Substitutions in a minibinder against an McjB-like domain

Our target is a gammaproteobacterial protein containing a microcin J25-processing McjB C-terminal domain: MINEEWFSELETVLFVLEGCQVDCDGMTYLVSHLLKQANVEHCCMFGYVTEKSSGDVVTPHCWITLPGDYIVDLRLRMWLGDFDHIPHGVFKSSCTPDIVYEGKGLRDSNLDVDTLDMMSDGRLSHVKVPSLFY

We start from this 90-residue minibinder: MRKRPETETDRRIIRFARFVAQFFYNIPIDDESEIELLSVEAEEDEKGRQVLDFEVRIATPDFDGVYSGKILDITNDNSVIMKELKKLPQ

Computed backbone of the complex, before any changes:
């Protein structure tokens, strides 16, 4: 039932993780863990991201896809800059026509909760994925 | 063919080339494959950022090719921004 509002709330709580000292793969695993705890369907992706206007390609890159063509990516601006046309957070892929994600699904990580907590510098316990409501 | 001792930047370029070969060109890279960094030169892009121009040789039992590429040398991360990668004529 909640579509756009839920994704906005998800983005807000995931921003707690922005300060973590992890690369895109670590961030993907952290977010995936939180989504699994909340029983949210998602896919961890591994591939590359092209900025069509410049031809620049960020590679390799990791991100998450959610239902409704949404993407979770908190690390792309680290590479392409903090500009409005470069997406950051939780966003619909159709709303970013200059940015093309291409990749393959990853299998589940085998990282345990203690390792993930260490990777997040203890931030995992402060993030609660919003409930999906009808 | 080897030109110089490996630096941490060299290792990142080689790791990047391995990924691109597997993902973009479907080259079956394995433990027997050779990826050799042939050259690296620094230049500056229009925003003043350092760009590395490089050439790599990628050799497997079934494939041997030379590629030229351009990347931004911007971080300690395991990712790069590729500005160009293309196979050179044999």
């Amino acid at each position: 039932m909640i579509n756009e509002e839920w994704f906005s709330e998800l983005e807000t709580v995931l921003f707690v993780l922005e300060g973590c000292q992890v690369d895109c793969d670590g961030m993907t695993y952290l977010v995936s863990h939180l989504l699994k705890q909340a029983n949210v369907e998602h896919c961890c992706m591994f591939g590359y991201v092209t900025e069509k206007s410049s031809g620049d390609v960020v590679t390799p890159h990791c991100w998450i896809t959610l239902p409704g063509d949404y993407i979770v990516d908190l690390r792309l601006r680290m590479w392409l800059g903090d500009f409005d046309h470069i997406p950051h957070g939780v966003f619909k892929s159709s709303c970013t026509p200059d940015i093309v994600y291409e990749g393959k699904g990853l299998r589940d990580s085998n990282l345990d909760v203690d390792t993930l907590d260490m990777m997040s510098d203890g931030r995992l316990s402060h993030v609660k994925v919003p409930s999906l409501f009808y | 063919m080897r030109k110089r001792p490996e630096t941490e930047t060299d290792r990142r370029i080689i790791r990047f080339a391995r990924f691109v070969a597997q993902f973009f060109y479907n080259i079956p890279i394995d433990d027997e494959s050779e990826i050799e960094l042939l050259s690296v030169e620094a230049e500056e892009d229009e925003k003043g950022r350092q760009v590395l121009d490089f050439e790599v040789r990628i050799a497997t039992p079934d494939f041997d090719g030379v590629y030229s590429g351009k990347i931004l040398d911007i971080t300690n991360d395991n990712s790069v921004i590729m500005k160009e990668l293309k196979k050179l004529p044999q």

The site on the target includes strand residues F46, Y48 and G55 through T59, loop residues D23, G47, S54 and P60, and helical W79 and L80. Every structure and effect on binding here comes from computation, not experiment. Each variant is compared with the parent, the best design so far. Our first parent has no reliable pose, so its contacts are unknown.

1. We begin with T75V in a binder loop and I81A and K83S in strand 4. Together they are predicted to weaken binding, and we drop them. Without a dependable pose, we cannot say why.

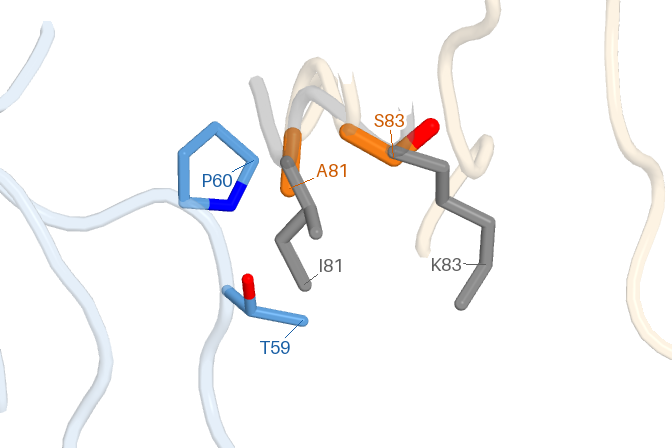
I81A and K83S near target T59 and P60, with old side chains gray, new ones orange and target residues blue. Here and below, any dashes link polar atoms that lie close in one sampled model; the text follows the consensus of the predictions, so the two can differ.

2. F24A removes an aromatic ring from the binder's helix 1. Predicted binding weakens, so F24 stays. The ring may be useful, though the placement remains uncertain.

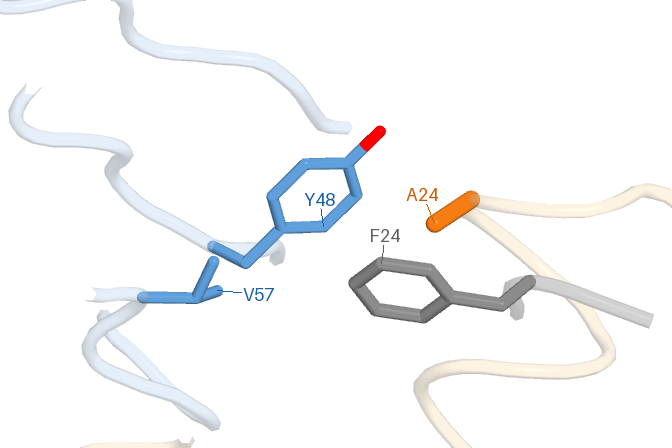
F24A with target Y48 and V57.

3. Next come the loop substitutions I74M and N78K, with M82N in strand 4. This set is predicted to weaken binding and is discarded. Again, no trustworthy pose offers an explanation.

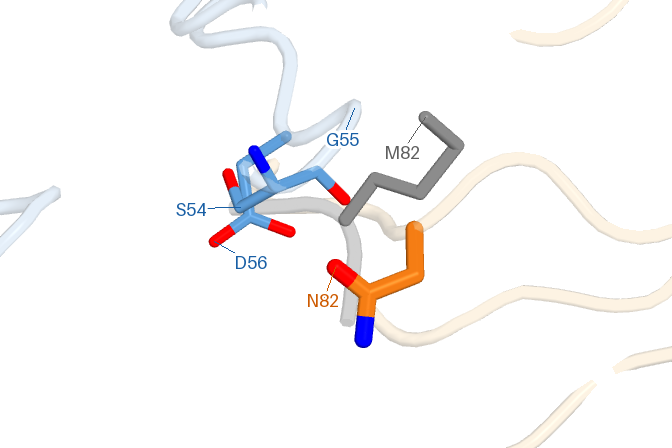
M82N with target S54, G55 and D56.

4. I81W puts a much larger side chain on strand 4. The prediction is weaker binding, and we keep I81. The complex is too uncertain to blame crowding.

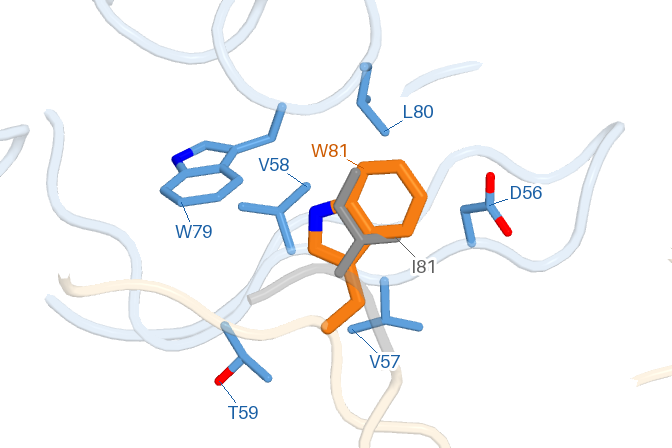
I81W with target D56 through T59, W79 and L80.

5. Now we combine V20Q in helix 1, D31E and K47R in loops, and L72I in strand 3. They are predicted to strengthen binding greatly, and this variant becomes the parent. A credible pose appears, with Q20 hydrogen-bonded to target T59, something valine's side chain cannot do. The other three make no consistent target contact. That makes Q20 a plausible cause, although it is never tested alone.

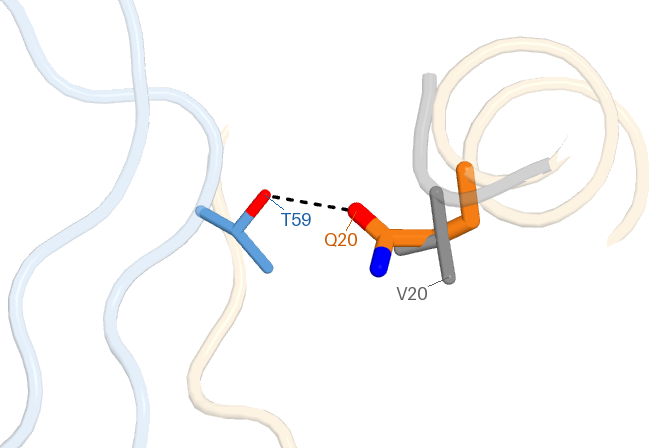
V20Q with target T59.

6. E41D shortens an acidic side chain in strand 1 that has no lasting target contact. Predicted binding is essentially unchanged, and the parent stands. D41 is likewise out of contact, and binder T75 loses its packing against target W79 with little apparent cost.

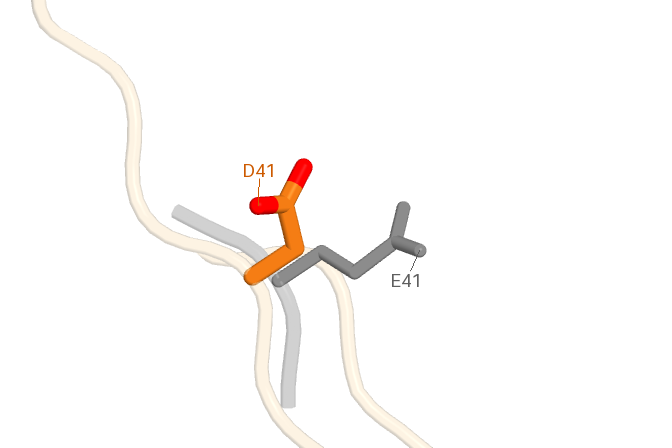
E41D, with no target residue near enough to draw.

7. Consider F19S, F24N, R47K and S79A. In the parent, F19 rests against target F46 and P60, and F24 against target G47 and Y48. Binder S79 touches target W79 and P60, hydrogen-bonding to the latter's backbone, while R47 has no regular partner. Binding is predicted to weaken sharply, and we reject the set. The pose becomes unreliable, perhaps because two rings and a hydroxyl disappear together.

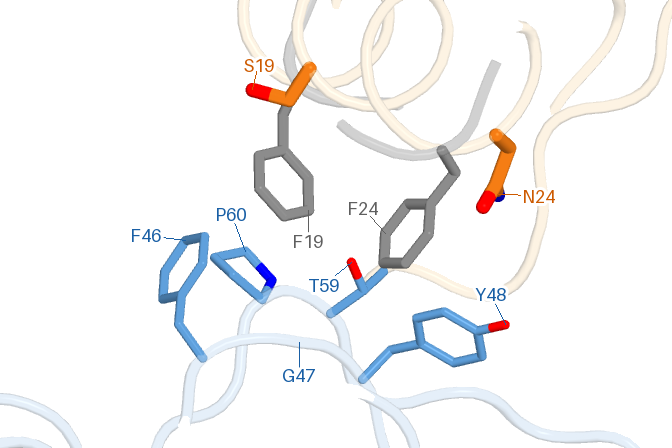
F19S and F24N with target F46, G47, Y48, T59 and P60.

8. Here we make F23V, T75I, D77Y and V80I. Binder F23 meets target F46, G47 and K104. T75 and D77 touch target W79, with D77 also against the like-charged target D23, and V80 forms a backbone hydrogen bond with target T59. Predicted binding falls steeply, so none is kept. No dependable pose remains. Extra bulk at 80 might disturb the backbone pairing, but any of the four could contribute.

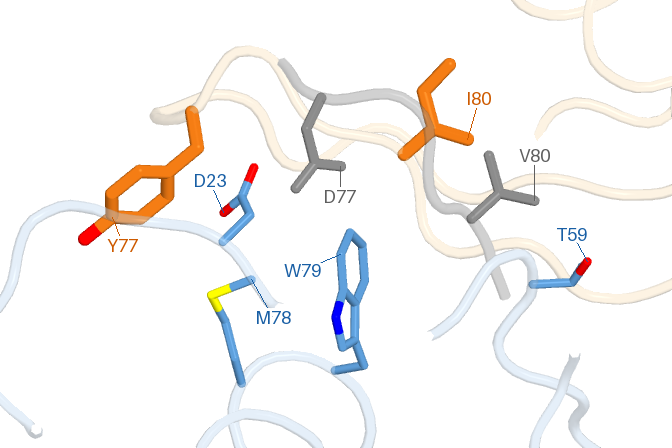
D77Y and V80I with target D23, T59, M78 and W79.

9. F16I, F24Y and I74N alter residues lying against target T59, G47 and Y48, and W79, respectively. The trio is predicted to weaken binding greatly and is set aside. I16 only grazes target T59 and P60, Y24 keeps Y48 but loses G47, and N74 still touches W79. Binder F23 trades target F46 for Y48, suggesting that helix 1 settles into a poorer fit.

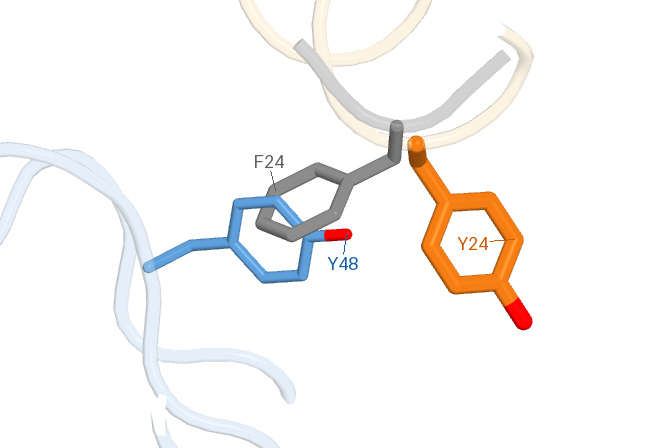
F24Y with target Y48.

10. Y25F in helix 1 and Y67F in strand 3 remove hydroxyls from residues without stable target contacts, while V80A trims the residue backbone-bonded to target T59. Predicted binding strengthens, giving us a new parent. Both phenylalanines stay out of contact, and A80 keeps the bond. Binder R49 gains a salt bridge to target D56 and M82 packs against target T59, though F23, I74 and D77 each shed a packing contact. Alanine may let the strands sit closer, but its contribution is not isolated.

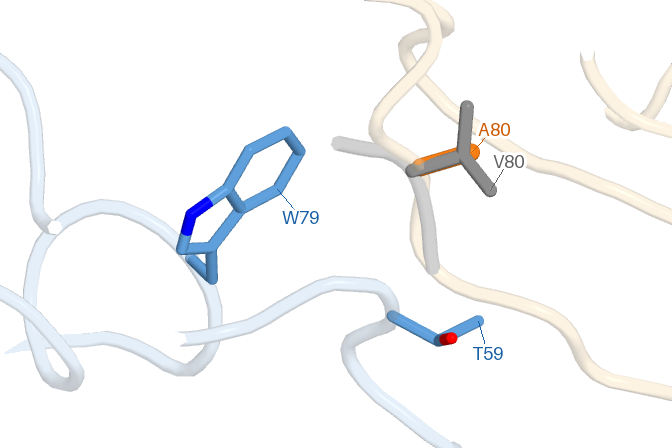
V80A with target T59 and W79.

11. D10G in helix 1, I27L in a loop and K70R in strand 3 all change residues with no persistent target contact. They are predicted to weaken binding, and we discard them. The replacements also lack contacts, but binder F16 shifts from target T59 to P60, and T75 leaves target W79. Glycine may loosen the helix, though the contacts do not settle the cause.

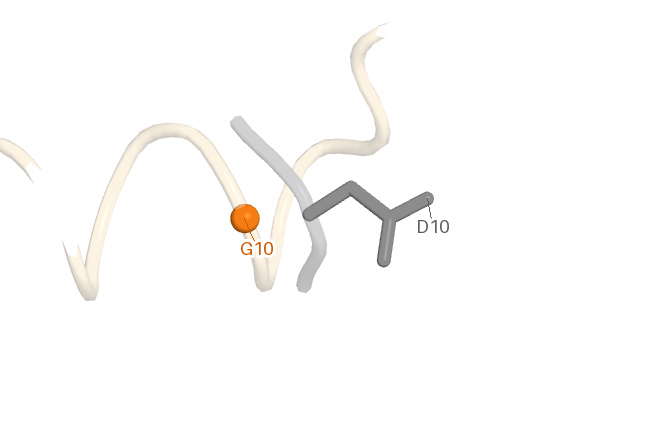
D10G, with no target residue within drawing range.

12. M82F changes a strand 4 residue that bonds backbone to backbone with target V57 and packs against V57 and T59. This single substitution is predicted to weaken binding severely, so M82 remains. The pose is no longer reliable. A rigid ring probably cannot fit where flexible methionine does.

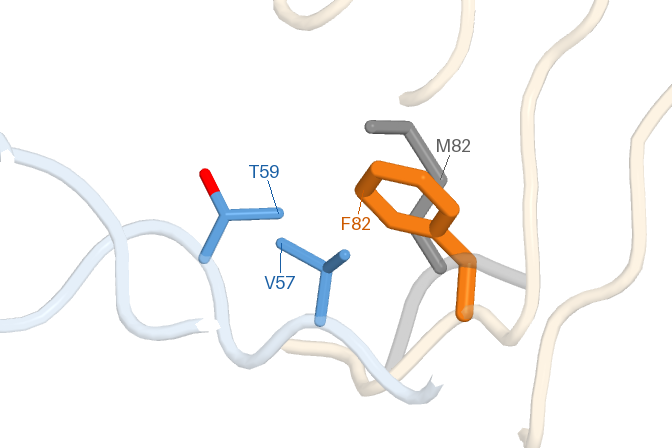
M82F with target V57 and T59.

13. We try M82I at that same position, together with F23L and F24Y. Here binder F23 only brushes target G47, and F24 lies against target Y48. Much weaker binding is predicted, and the parent is retained. With no secure pose, branching at 82 is one suspect, and F24Y, also present in variant 9, is another.

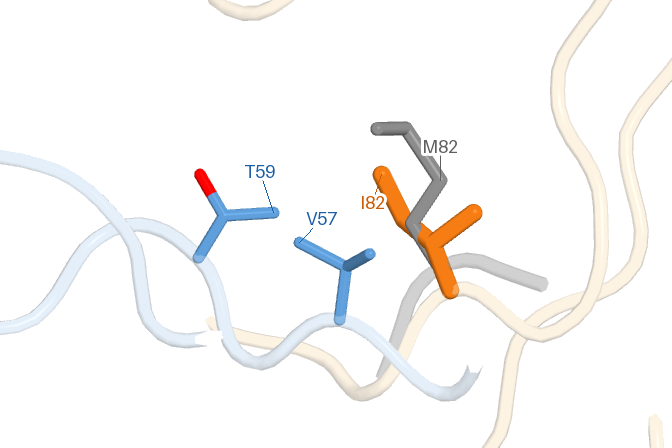
M82I with target V57 and T59.

14. F23Y adds a hydroxyl to the helix 1 ring that skims target G47. It is predicted to strengthen binding, and we adopt it as the parent. Y23 makes no sustained target contact, but neighboring F24 gains packing against target F46. The benefit therefore seems indirect, perhaps a small adjustment of the helix.

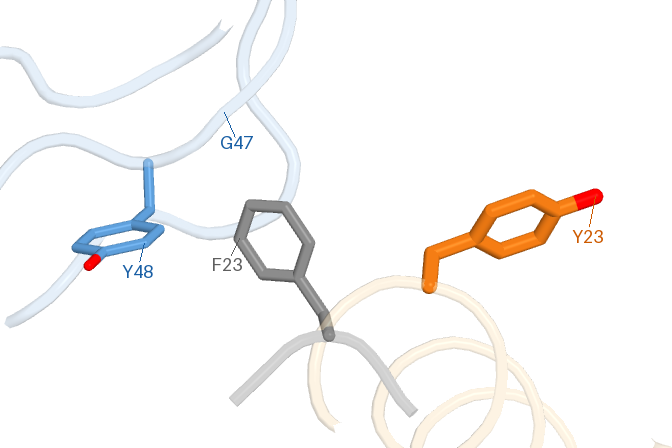
F23Y with target G47 and Y48.

15. T75K, D77K and L88K put three lysines into binder loops. T75 touches target W79, D77 sits near the like-charged target D23, and L88 has no steady partner. Predicted binding weakens, and we leave these out. K75 still meets W79, K77 forms a salt bridge with D23, and K88 remains free. However, binder F24 loses target F46, which may outweigh the improved charge pairing.

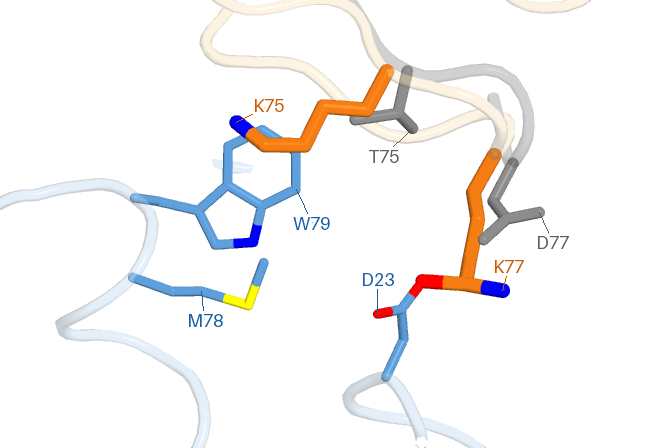
T75K and D77K with target D23, M78 and W79.

16. Now take F19A, S79G and A80I. Binder F19 covers target F46 and P60, S79 touches target W79 and bonds to the P60 backbone, and A80 pairs with target T59. A large loss of binding is predicted, so we keep the parent. The pose becomes uncertain, as it does in variants 7 and 8, which also remove the ring and hydroxyl or put isoleucine at 80.

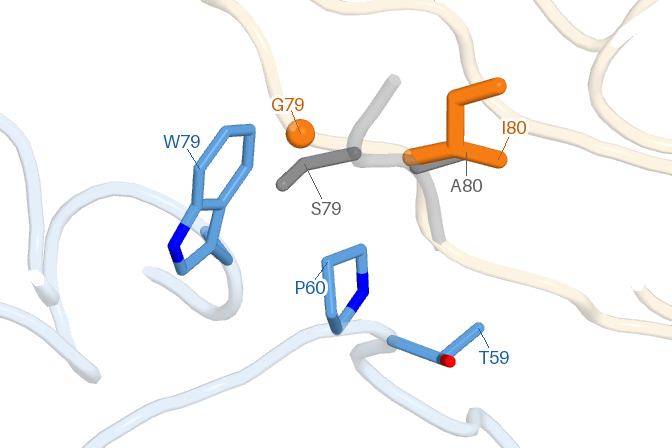
A80I and S79G with target T59, P60 and W79.

17. F19E, R49N, T75Q and M82A replace side chains that meet, in order, target F46 and P60, D56, W79, and V57 and T59. They are predicted to weaken binding drastically and are rejected. No convincing pose survives. Burying a charge at 19, losing a salt bridge and stripping the packing at 82 could each hurt.

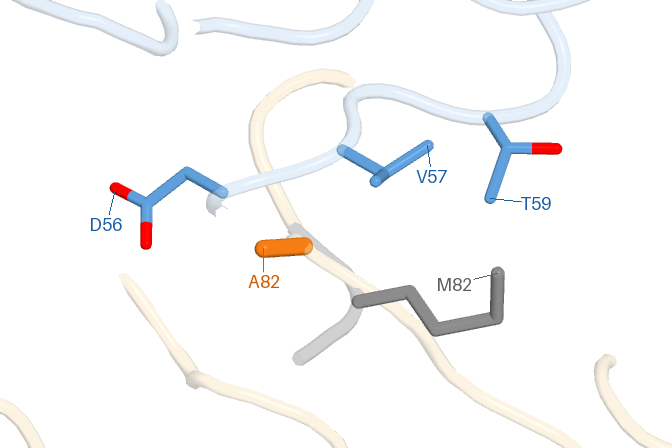
M82A with target D56, V57 and T59.

18. We combine F19M and R49Y with D73A and I81Y. The first two alter the same contacts to target F46, P60 and D56. Binder D73 scarcely reaches target W79, while I81 nestles against target D56 and W79. Predicted binding drops heavily, and the parent stays. The pose is again unreliable. Methionine may be a poor stand-in for the ring, but the four effects cannot be separated.

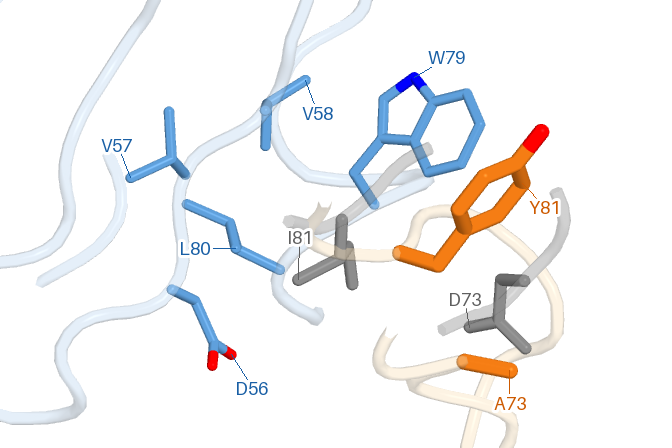
I81Y and D73A with target D56, V57, V58, W79 and L80.

The overall best is variant 14, predicted to bind far more strongly than the start, with a confidently modelled interface. It carries V20Q, F23Y, Y25F, D31E, K47R, Y67F, L72I and V80A: MRKRPETETDRRIIRFARFQAQYFFNIPIDEESEIELLSVEAEEDERGRQVLDFEVRIATPDFDGVFSGKIIDITNDNSAIMKELKKLPQ

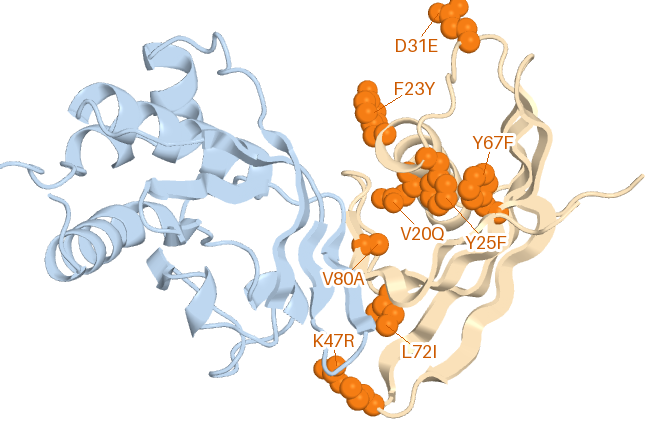
The whole final complex, target pale blue and binder pale orange, with side chains that differ from the start as orange spheres.

So what does this target want? The predictions favor a binder strand paired with its own, with backbone hydrogen bonds from A80 to target T59 and from M82 to target V57. They favor a small side chain at 80, flexible methionine at 82, isoleucine at 81 against target D56 and W79, and serine at 79 bonding to the target's P60 backbone.

On helix 1, they favor phenylalanines at 16, 19 and 24, covering target T59, P60, F46, G47 and Y48, with glutamine at 20 bonding to T59 and tyrosine at 23 helping indirectly. Positive charge suits target D56, which forms salt bridges with binder R47, R49 and K83 in the final model.

The predictions argue against replacing those phenylalanines, adding bulk at 80 or 81, putting a ring at 82, or assuming that a new salt bridge to target D23 must help. Most of these preferences rest on combined substitutions. The cleanest evidence is for keeping M82 and choosing Y23.